An isoleucine on one of the target's helices sat at the centre of the site, ringed by side chains of the starting nanobody. The target was the MPN domain of the UPF0758 protein Daud_1467 from Desulforudis audaxviator. All structures and binding outcomes here were computed, not measured.

Target sequence: TVRTPEEAAGLVMEEMRYFDREHFWALVLNTKNRVLAVEKVSVGTLNSSSVHPRELFKNAIRRSAAALILVHNHPSGDPAPSPQDIELTQRLFEAGEIVGIKVLDHIIIGDNKFTSLKLEGLF

Starting nanobody: QLQLVESGGGLVQAGGSLRLSCTASGSADNMGWFRQGPGKEREFVASINLGSGRTYYVDSVKGRFTISRDNAKNTLYLQMNSLKSEDTAVYYCAALRLSPNDLTIHWGKGTRVTVSS

This is the structural model for those sequences.
């Protein structure tokens, strides 16, 4: 199960911290916070145009998701969120509320470090 | 450009009922209602998938509010029963178009609901 930002980061840190490009993934959760799947959403420049919300939410619905945790890495190793990271997260959060699949957090993975946008109050 | 026009807001006493309407100028995948109370952030209230008819509600309104649609009138409704002072807010209609290349949420201008004690 995944109940904290530390647990979410721990699931993906060793794989994502070493990527040389940005990868955006979604952890797909059930009502008991068990991870049903890790969806690989995009690779490359992260912005609202590169994340395809139809495919993200279509796949989440197909898996009967109750919730999502968004994760992506910064190849620089610095997990500080960009303005684009925050904007994308806010838009996906609102879409999730409308679709009925809650976006619980967005975790940014750096070099053995992470930022939780939810804990930072950014959405 | 998808346009959303809300109506039906007003003043109502606690325990009363009110029905909000939202007329859309075109199609969407999901529609819903958000609200913003005095000094608060905008919050989700309810939504409906326009294809399947599946509905979702924030816990605080479950059993009291019902979202529905009328396809012939291209209109979304929110039936609000057993109103409480905490329900006082500007209610916004929202429509979501899920596009392969874009994330777009369309917002109405809002309709004010005041629940007096």
């Amino acid at each position: 199960t995944v109940r904290t930002p530390e647990e979410a980061a721990g699931l993906v840190m060793e794989e994502m911290r070493y990527f040389d490009r940005e990868h955006f993934w979604a952890l797909v959760l059930n009502t008991k916070n068990r991870v049903l799947a890790v969806e690989k959403v995009s690779v490359g420049t992260l912005n609202s145009s590169s994340v395809h919300p139809r495919e993200l939410f279509k796949n989440a619905i197909r898996r009967s998701a109750a919730a999502l945790i968004l994760v992506h890495n910064h190849p620089s190793g610095d997990p500080a969120p960009s303005p684009q990271d925050i904007e994308l997260t806010q838009r996906l959060f609102e879409a999730g509320e409308i679709v009925g699949i809650k976006v619980l957090d967005h975790i940014i993975i750096g070099d053995n470090k992470f930022t939780s946008l939810k804990l930072e109050g950014l959405f | 450009q998808l346009q959303l026009v809300e109506s039906g807001g007003g003043l109502v006493q606690a325990g009363g009922s009110l029905r909000l309407s939202c007329t859309a100028s075109g199609s969407a995948d999901n529609m819903g209602w958000f609200r913003q109370g005095p000094g608060k952030e905008r919050e989700f209230v309810a939504s409906i998938n326009l294809g399947s008819g599946r509905t979702y509600y924030v816990d605080s309104v479950k059993g009291r509010f019902t979202i529905s649609r009328d396809n012939a009138k291209n209109t979304l409704y929110l039936q609000m029963n057993s109103l409480k002072s905490e329900d006082t807010a500007v209610y916004y209609c929202a429509a979501l178009r899920l596009s392969p290349n874009d994330l777009t949420i369309h917002w109405g201008k809002g309709t004010r609901v005041t629940v007096s004690s």

That isoleucine, target I98, lay against binder N30, F34, S47, L96 and I105. Nearby, binder R42 and D102 formed salt bridges with target E94 and R91, respectively.

## Round 1: Y56A

Between the starting design and its Y56A variant, the better predicted binder was the starting design, by far. Binder Y56 had rested on target V99 and G100 and hydrogen-bonded to the V99 backbone. The variant had no reliable pose, probably because alanine offered neither reach nor a polar group.

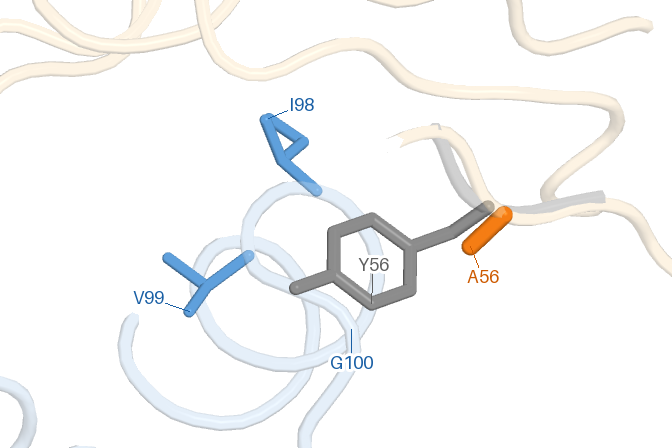
Y56A beside target I98, V99 and G100, with the old side chain gray, the new one orange and target residues blue. These views use one predicted model apiece and draw its polar contacts as dashes; the text counts only contacts that most of the models share.

## Round 2: L103Y

Introducing L103Y severely impaired predicted binding. Binder L103 had nestled among target P53, L92 and A95, its backbone hydrogen-bonded to R91. No dependable complex emerged, suggesting that tyrosine was too large or polar for this nonpolar patch.

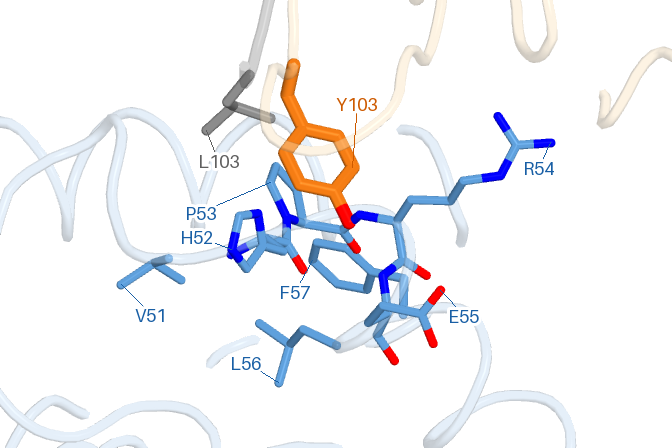
L103Y laid onto the earlier pose, near target H52, P53, R54 and F57.

## Round 3: S99Y and P100E

The S99Y, P100E variant was expected to bind far more weakly than the current lead. Binder S99 had only grazed target R54, and P100 had brushed H52 and R54. Such light contacts did not explain why the variant lacked a credible pose, and neither mutation could be singled out.

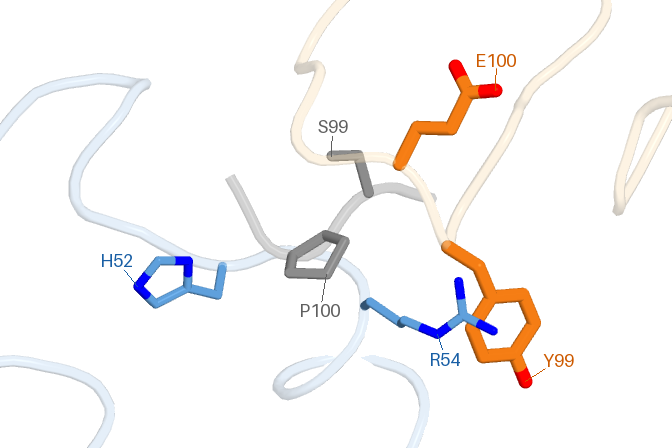
S99Y and P100E laid onto the earlier pose, near target H52 and R54.

## Round 4: I105R

For I105R, the computed verdict was strongly destabilizing for binding. Binder I105 had lain against target E94, A95 and I98. Arginine might have paired with E94, but the variant found no convincing placement, perhaps because a long, charged side chain suited this close packing poorly.

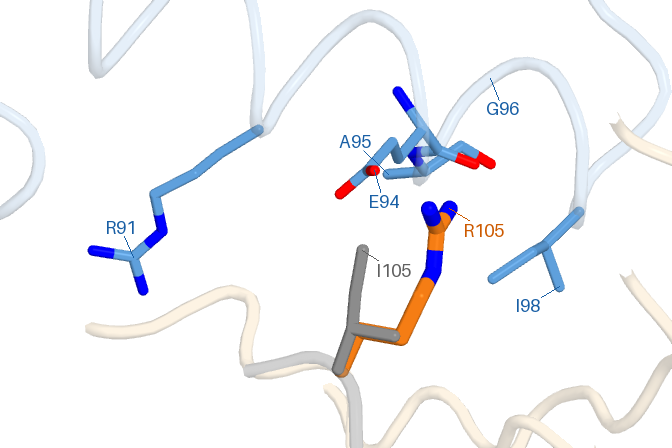
I105R laid onto the earlier pose, near target E94, A95 and I98.

## Round 5: S47D

Benchmarked against the current lead, S47D ranked far lower for predicted binding. Binder S47 had touched target I98 and hydrogen-bonded to its backbone, whereas the variant's pose was uncertain. Charged aspartate cannot donate a hydrogen bond as serine can, and target E97 may also have repelled it.

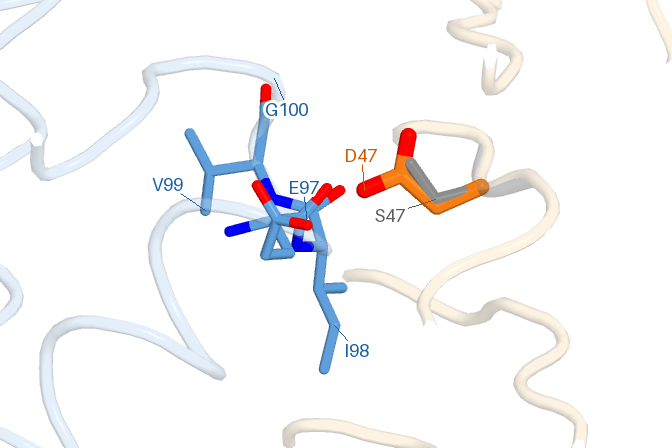
S47D laid onto the earlier pose, near target E97, I98 and V99.

## Round 6: N30Y

N30Y appeared favorable to modelled binding, and the variant became the current lead. Binder N30 had contacted target I98 and hydrogen-bonded to its backbone. Tyrosine gave up that bond but covered both I98 and V99, so broader nonpolar contact probably outweighed the loss.

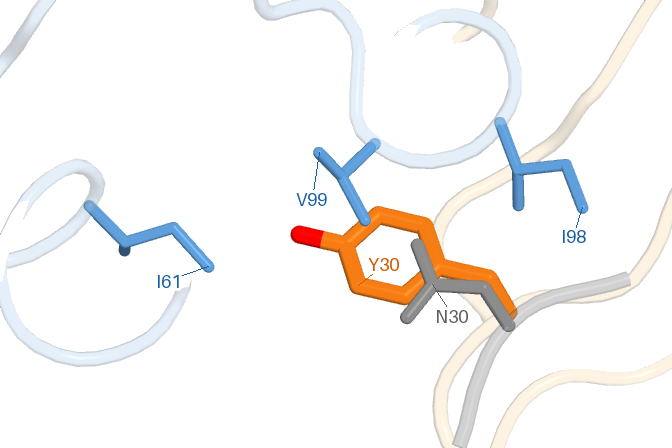
N30Y beside target I61, I98 and V99.

## Round 7: Y30N and S99Y

Of the current lead and its Y30N, S99Y variant, the lead was by far the better predicted binder. The variant, which could not be placed reliably, lost the ring covering target I98 and V99 and added bulk near target R54. It amounted to the starting design plus S99Y, suggesting that tyrosine at binder position 99 was itself disruptive.

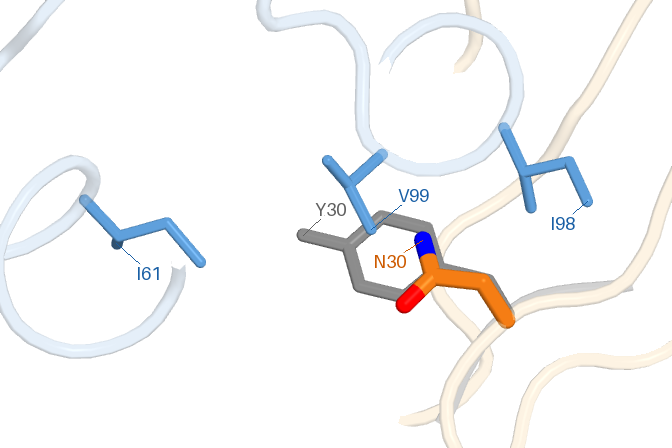
Y30N beside target I61, I98 and V99.

## Round 8: Y56N

Introducing Y56N left predicted binding about the same, and the mutation was not kept. The binder traded tyrosine's packing against target V99 and G100 for a hydrogen bond to the backbone of target E97. That compensation, unavailable to an alanine side chain, may explain the contrast with Y56A.

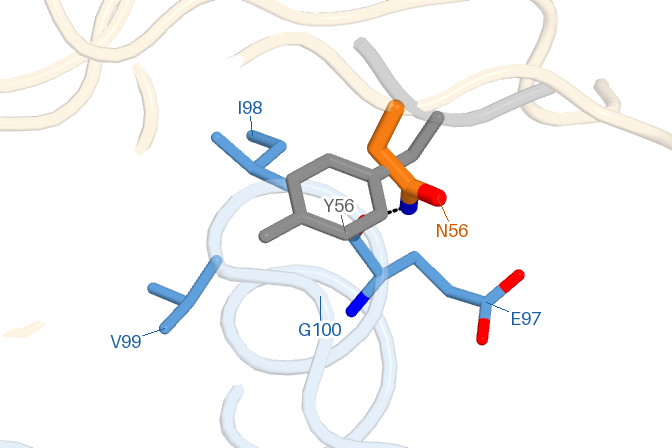
Y56N beside target E97, V99 and G100.

## Round 9: R97Q

The R97Q variant was expected to bind more strongly than the current lead, and replaced it. Neither arginine nor glutamine at binder position 97 touched the target consistently, so the contacts left this gain unexplained.

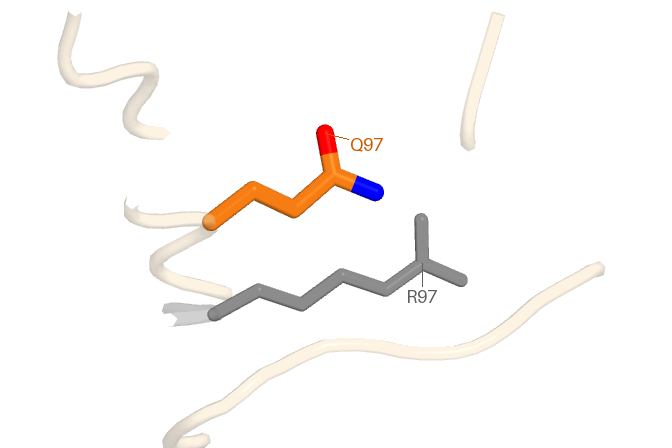
R97Q, with no target residue close enough to draw.

## Round 10: L103P

L103P was computed to destabilize binding and was dropped. Binder L103 had contacted target P53, R91, L92 and A95, with a backbone hydrogen bond to R91; proline kept only P53. Binder D102 also lost its salt bridge to R91, although binder F34 gained contact with target E94. Proline's short reach and constrained backbone plausibly loosened the loop's fit.

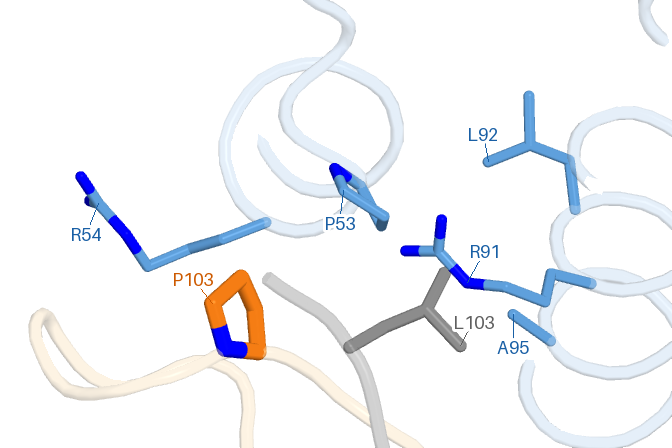
L103P beside target P53, R91, L92 and A95.

## Round 11: L103Y

Set against the current lead, now carrying N30Y and R97Q, L103Y ranked far lower for predicted binding. Leucine's fit among target P53, R91, L92 and A95 gave way to an unresolved pose. Gains elsewhere had apparently made tyrosine no easier to accommodate.

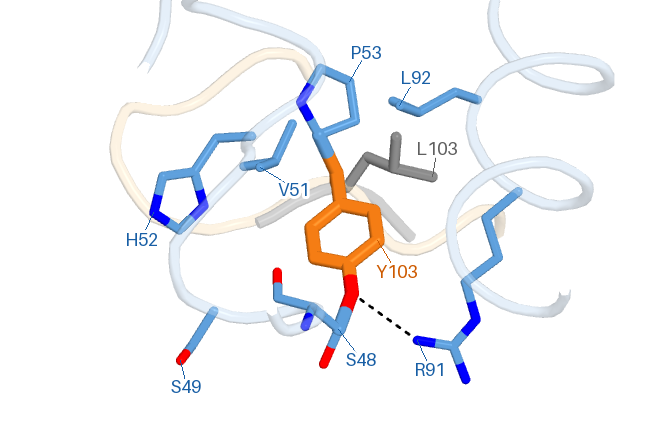
L103Y beside target H52, P53, R91 and L92.

## Round 12: P100D and N101T

Together, P100D and N101T seemed to favor modelled binding, and both entered the current lead. Binder P100 had skimmed target H52, P53 and R54, while D100 only brushed R54. Binder N101's hydrogen bond to target H52 gave way to one between the backbones of T101 and target R54.

Elsewhere, the backbones of binder S99 and D102 gained hydrogen bonds to target R54 and R91, respectively, and binder F34 reached target E94. The binder lost D102's salt bridge, L98's packing against target R54 and Y56's hydrogen bond to target V99. The loop seemingly resettled around backbone bonds, though neither mutation could be credited alone.

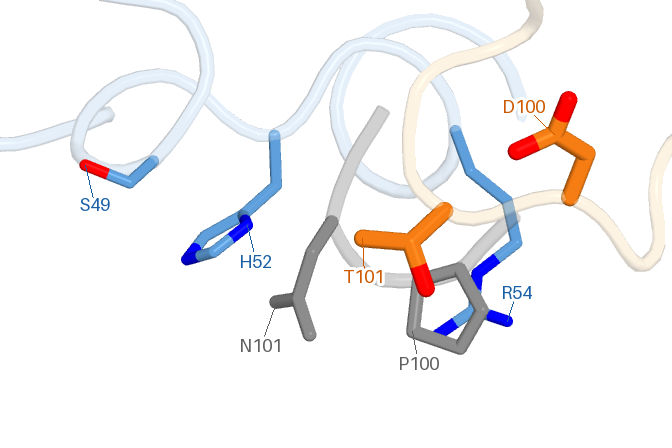
P100D and N101T beside target S49, H52 and R54.

## Round 13: I105N

Between I105N and the current lead, the prediction strongly preferred the lead. Binder I105 had pressed against target E94 and I98, and asparagine left no trustworthy pose. Since asparagine is close to isoleucine in size, this result and I105R pointed to a need for nonpolar character.

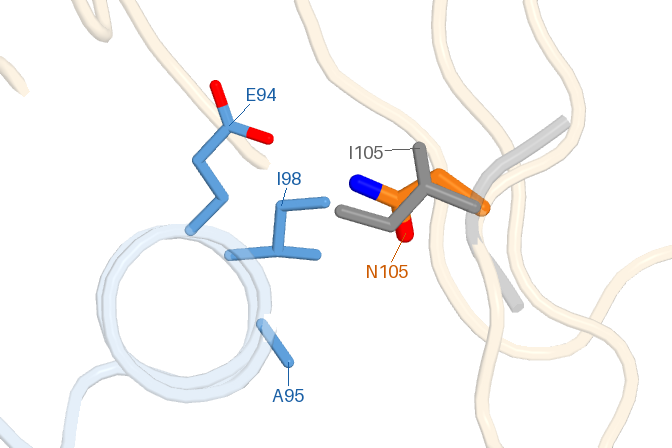
I105N laid onto the earlier pose, near target E94, A95 and I98.

## Round 14: D102Y

Introducing D102Y impaired predicted binding, so the current lead stood. The backbone of binder D102 had hydrogen-bonded to target R91, whereas tyrosine merely grazed target P53. The ring may have displaced the loop, and the negative charge near R91 was also gone.

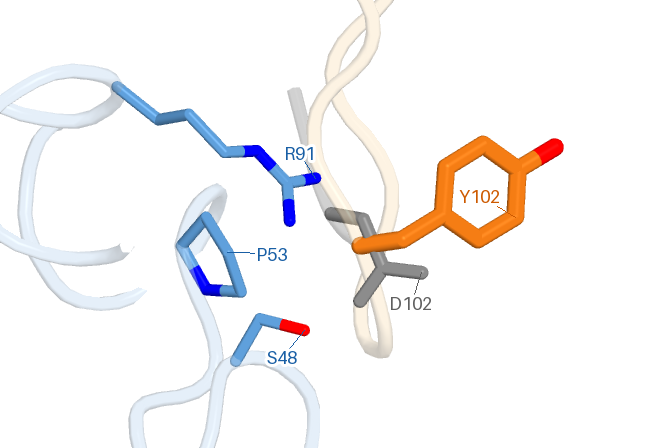
D102Y beside target S48, P53 and R91.

## Round 15: Y56N and L103K

With Y56N and L103K, binding was expected to be weaker, and neither was kept. Binder N56 again swapped packing for a hydrogen bond to the target E97 backbone. Binder L103 had by now settled against target P53, R54 and F57, but lysine met only H52. Binder T101 and D102 lost their backbone bonds, while I105 gained contact with target A95. Lysine was the likelier cause, though Y56N had been neutral alone only in an earlier lead.

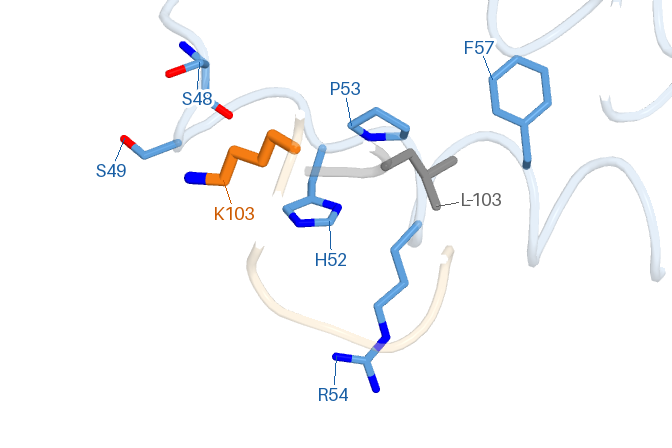
L103K beside target H52, P53, R54 and F57.

## Round 16: T101K

For T101K, the computed verdict was roughly neutral for binding, and threonine stayed. Both binder residues made the same backbone-to-backbone hydrogen bond with target R54, probably explaining why the side chain mattered little.

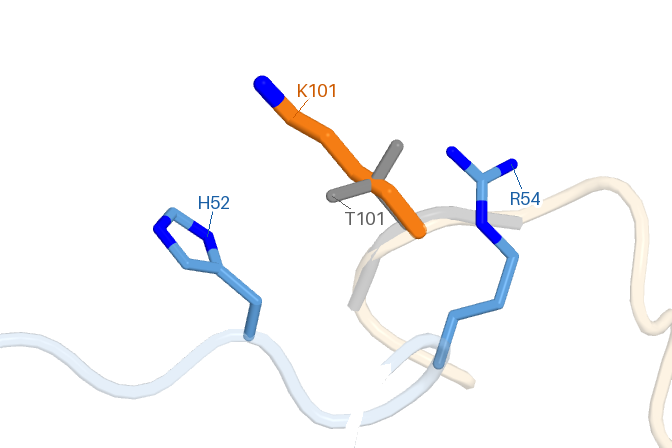
T101K beside target H52 and R54.

The best design overall, from round 12, carried N30Y, R97Q, P100D and N101T. It ranked far above the start for predicted binding, with a confidently modelled interface.

Final nanobody: QLQLVESGGGLVQAGGSLRLSCTASGSADYMGWFRQGPGKEREFVASINLGSGRTYYVDSVKGRFTISRDNAKNTLYLQMNSLKSEDTAVYYCAALQLSDTDLTIHWGKGTRVTVSS

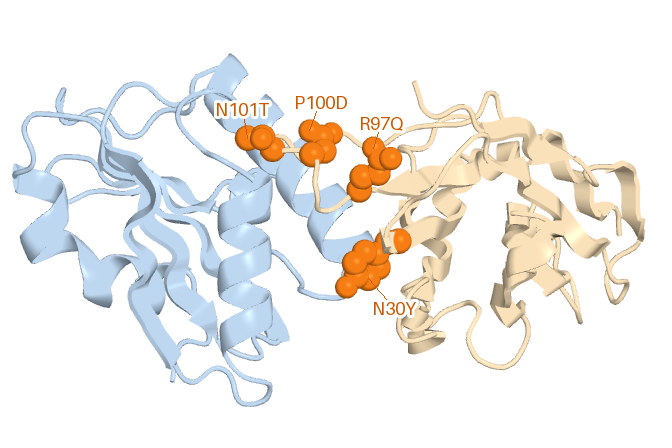
The final complex, with the target pale blue, the binder pale orange and side chains that differ from the start as orange spheres.

The predictions favored a largely nonpolar collar around target I98, with tyrosine at binder position 30, isoleucine at 105 and a small hydrogen-bonding serine at 47. Binder F34, L96 and the R42 salt bridge to target E94 also belonged to this interface but went untested. Binder position 56 accepted either a packing tyrosine or a hydrogen-bonding asparagine, and 97 did better with glutamine than arginine.

In the binder's long loop, the predictions favored leucine at 103 against target P53 and F57, with backbone bonds from binder 99, 101 and 102 to target R54 and R91. Binder position 101 took threonine or lysine about equally well. The choices they disfavored in the binder were alanine at 56, aspartate at 47, polar or charged residues at 105, proline and probably lysine at 103, and tyrosine at 102, 103 and probably 99.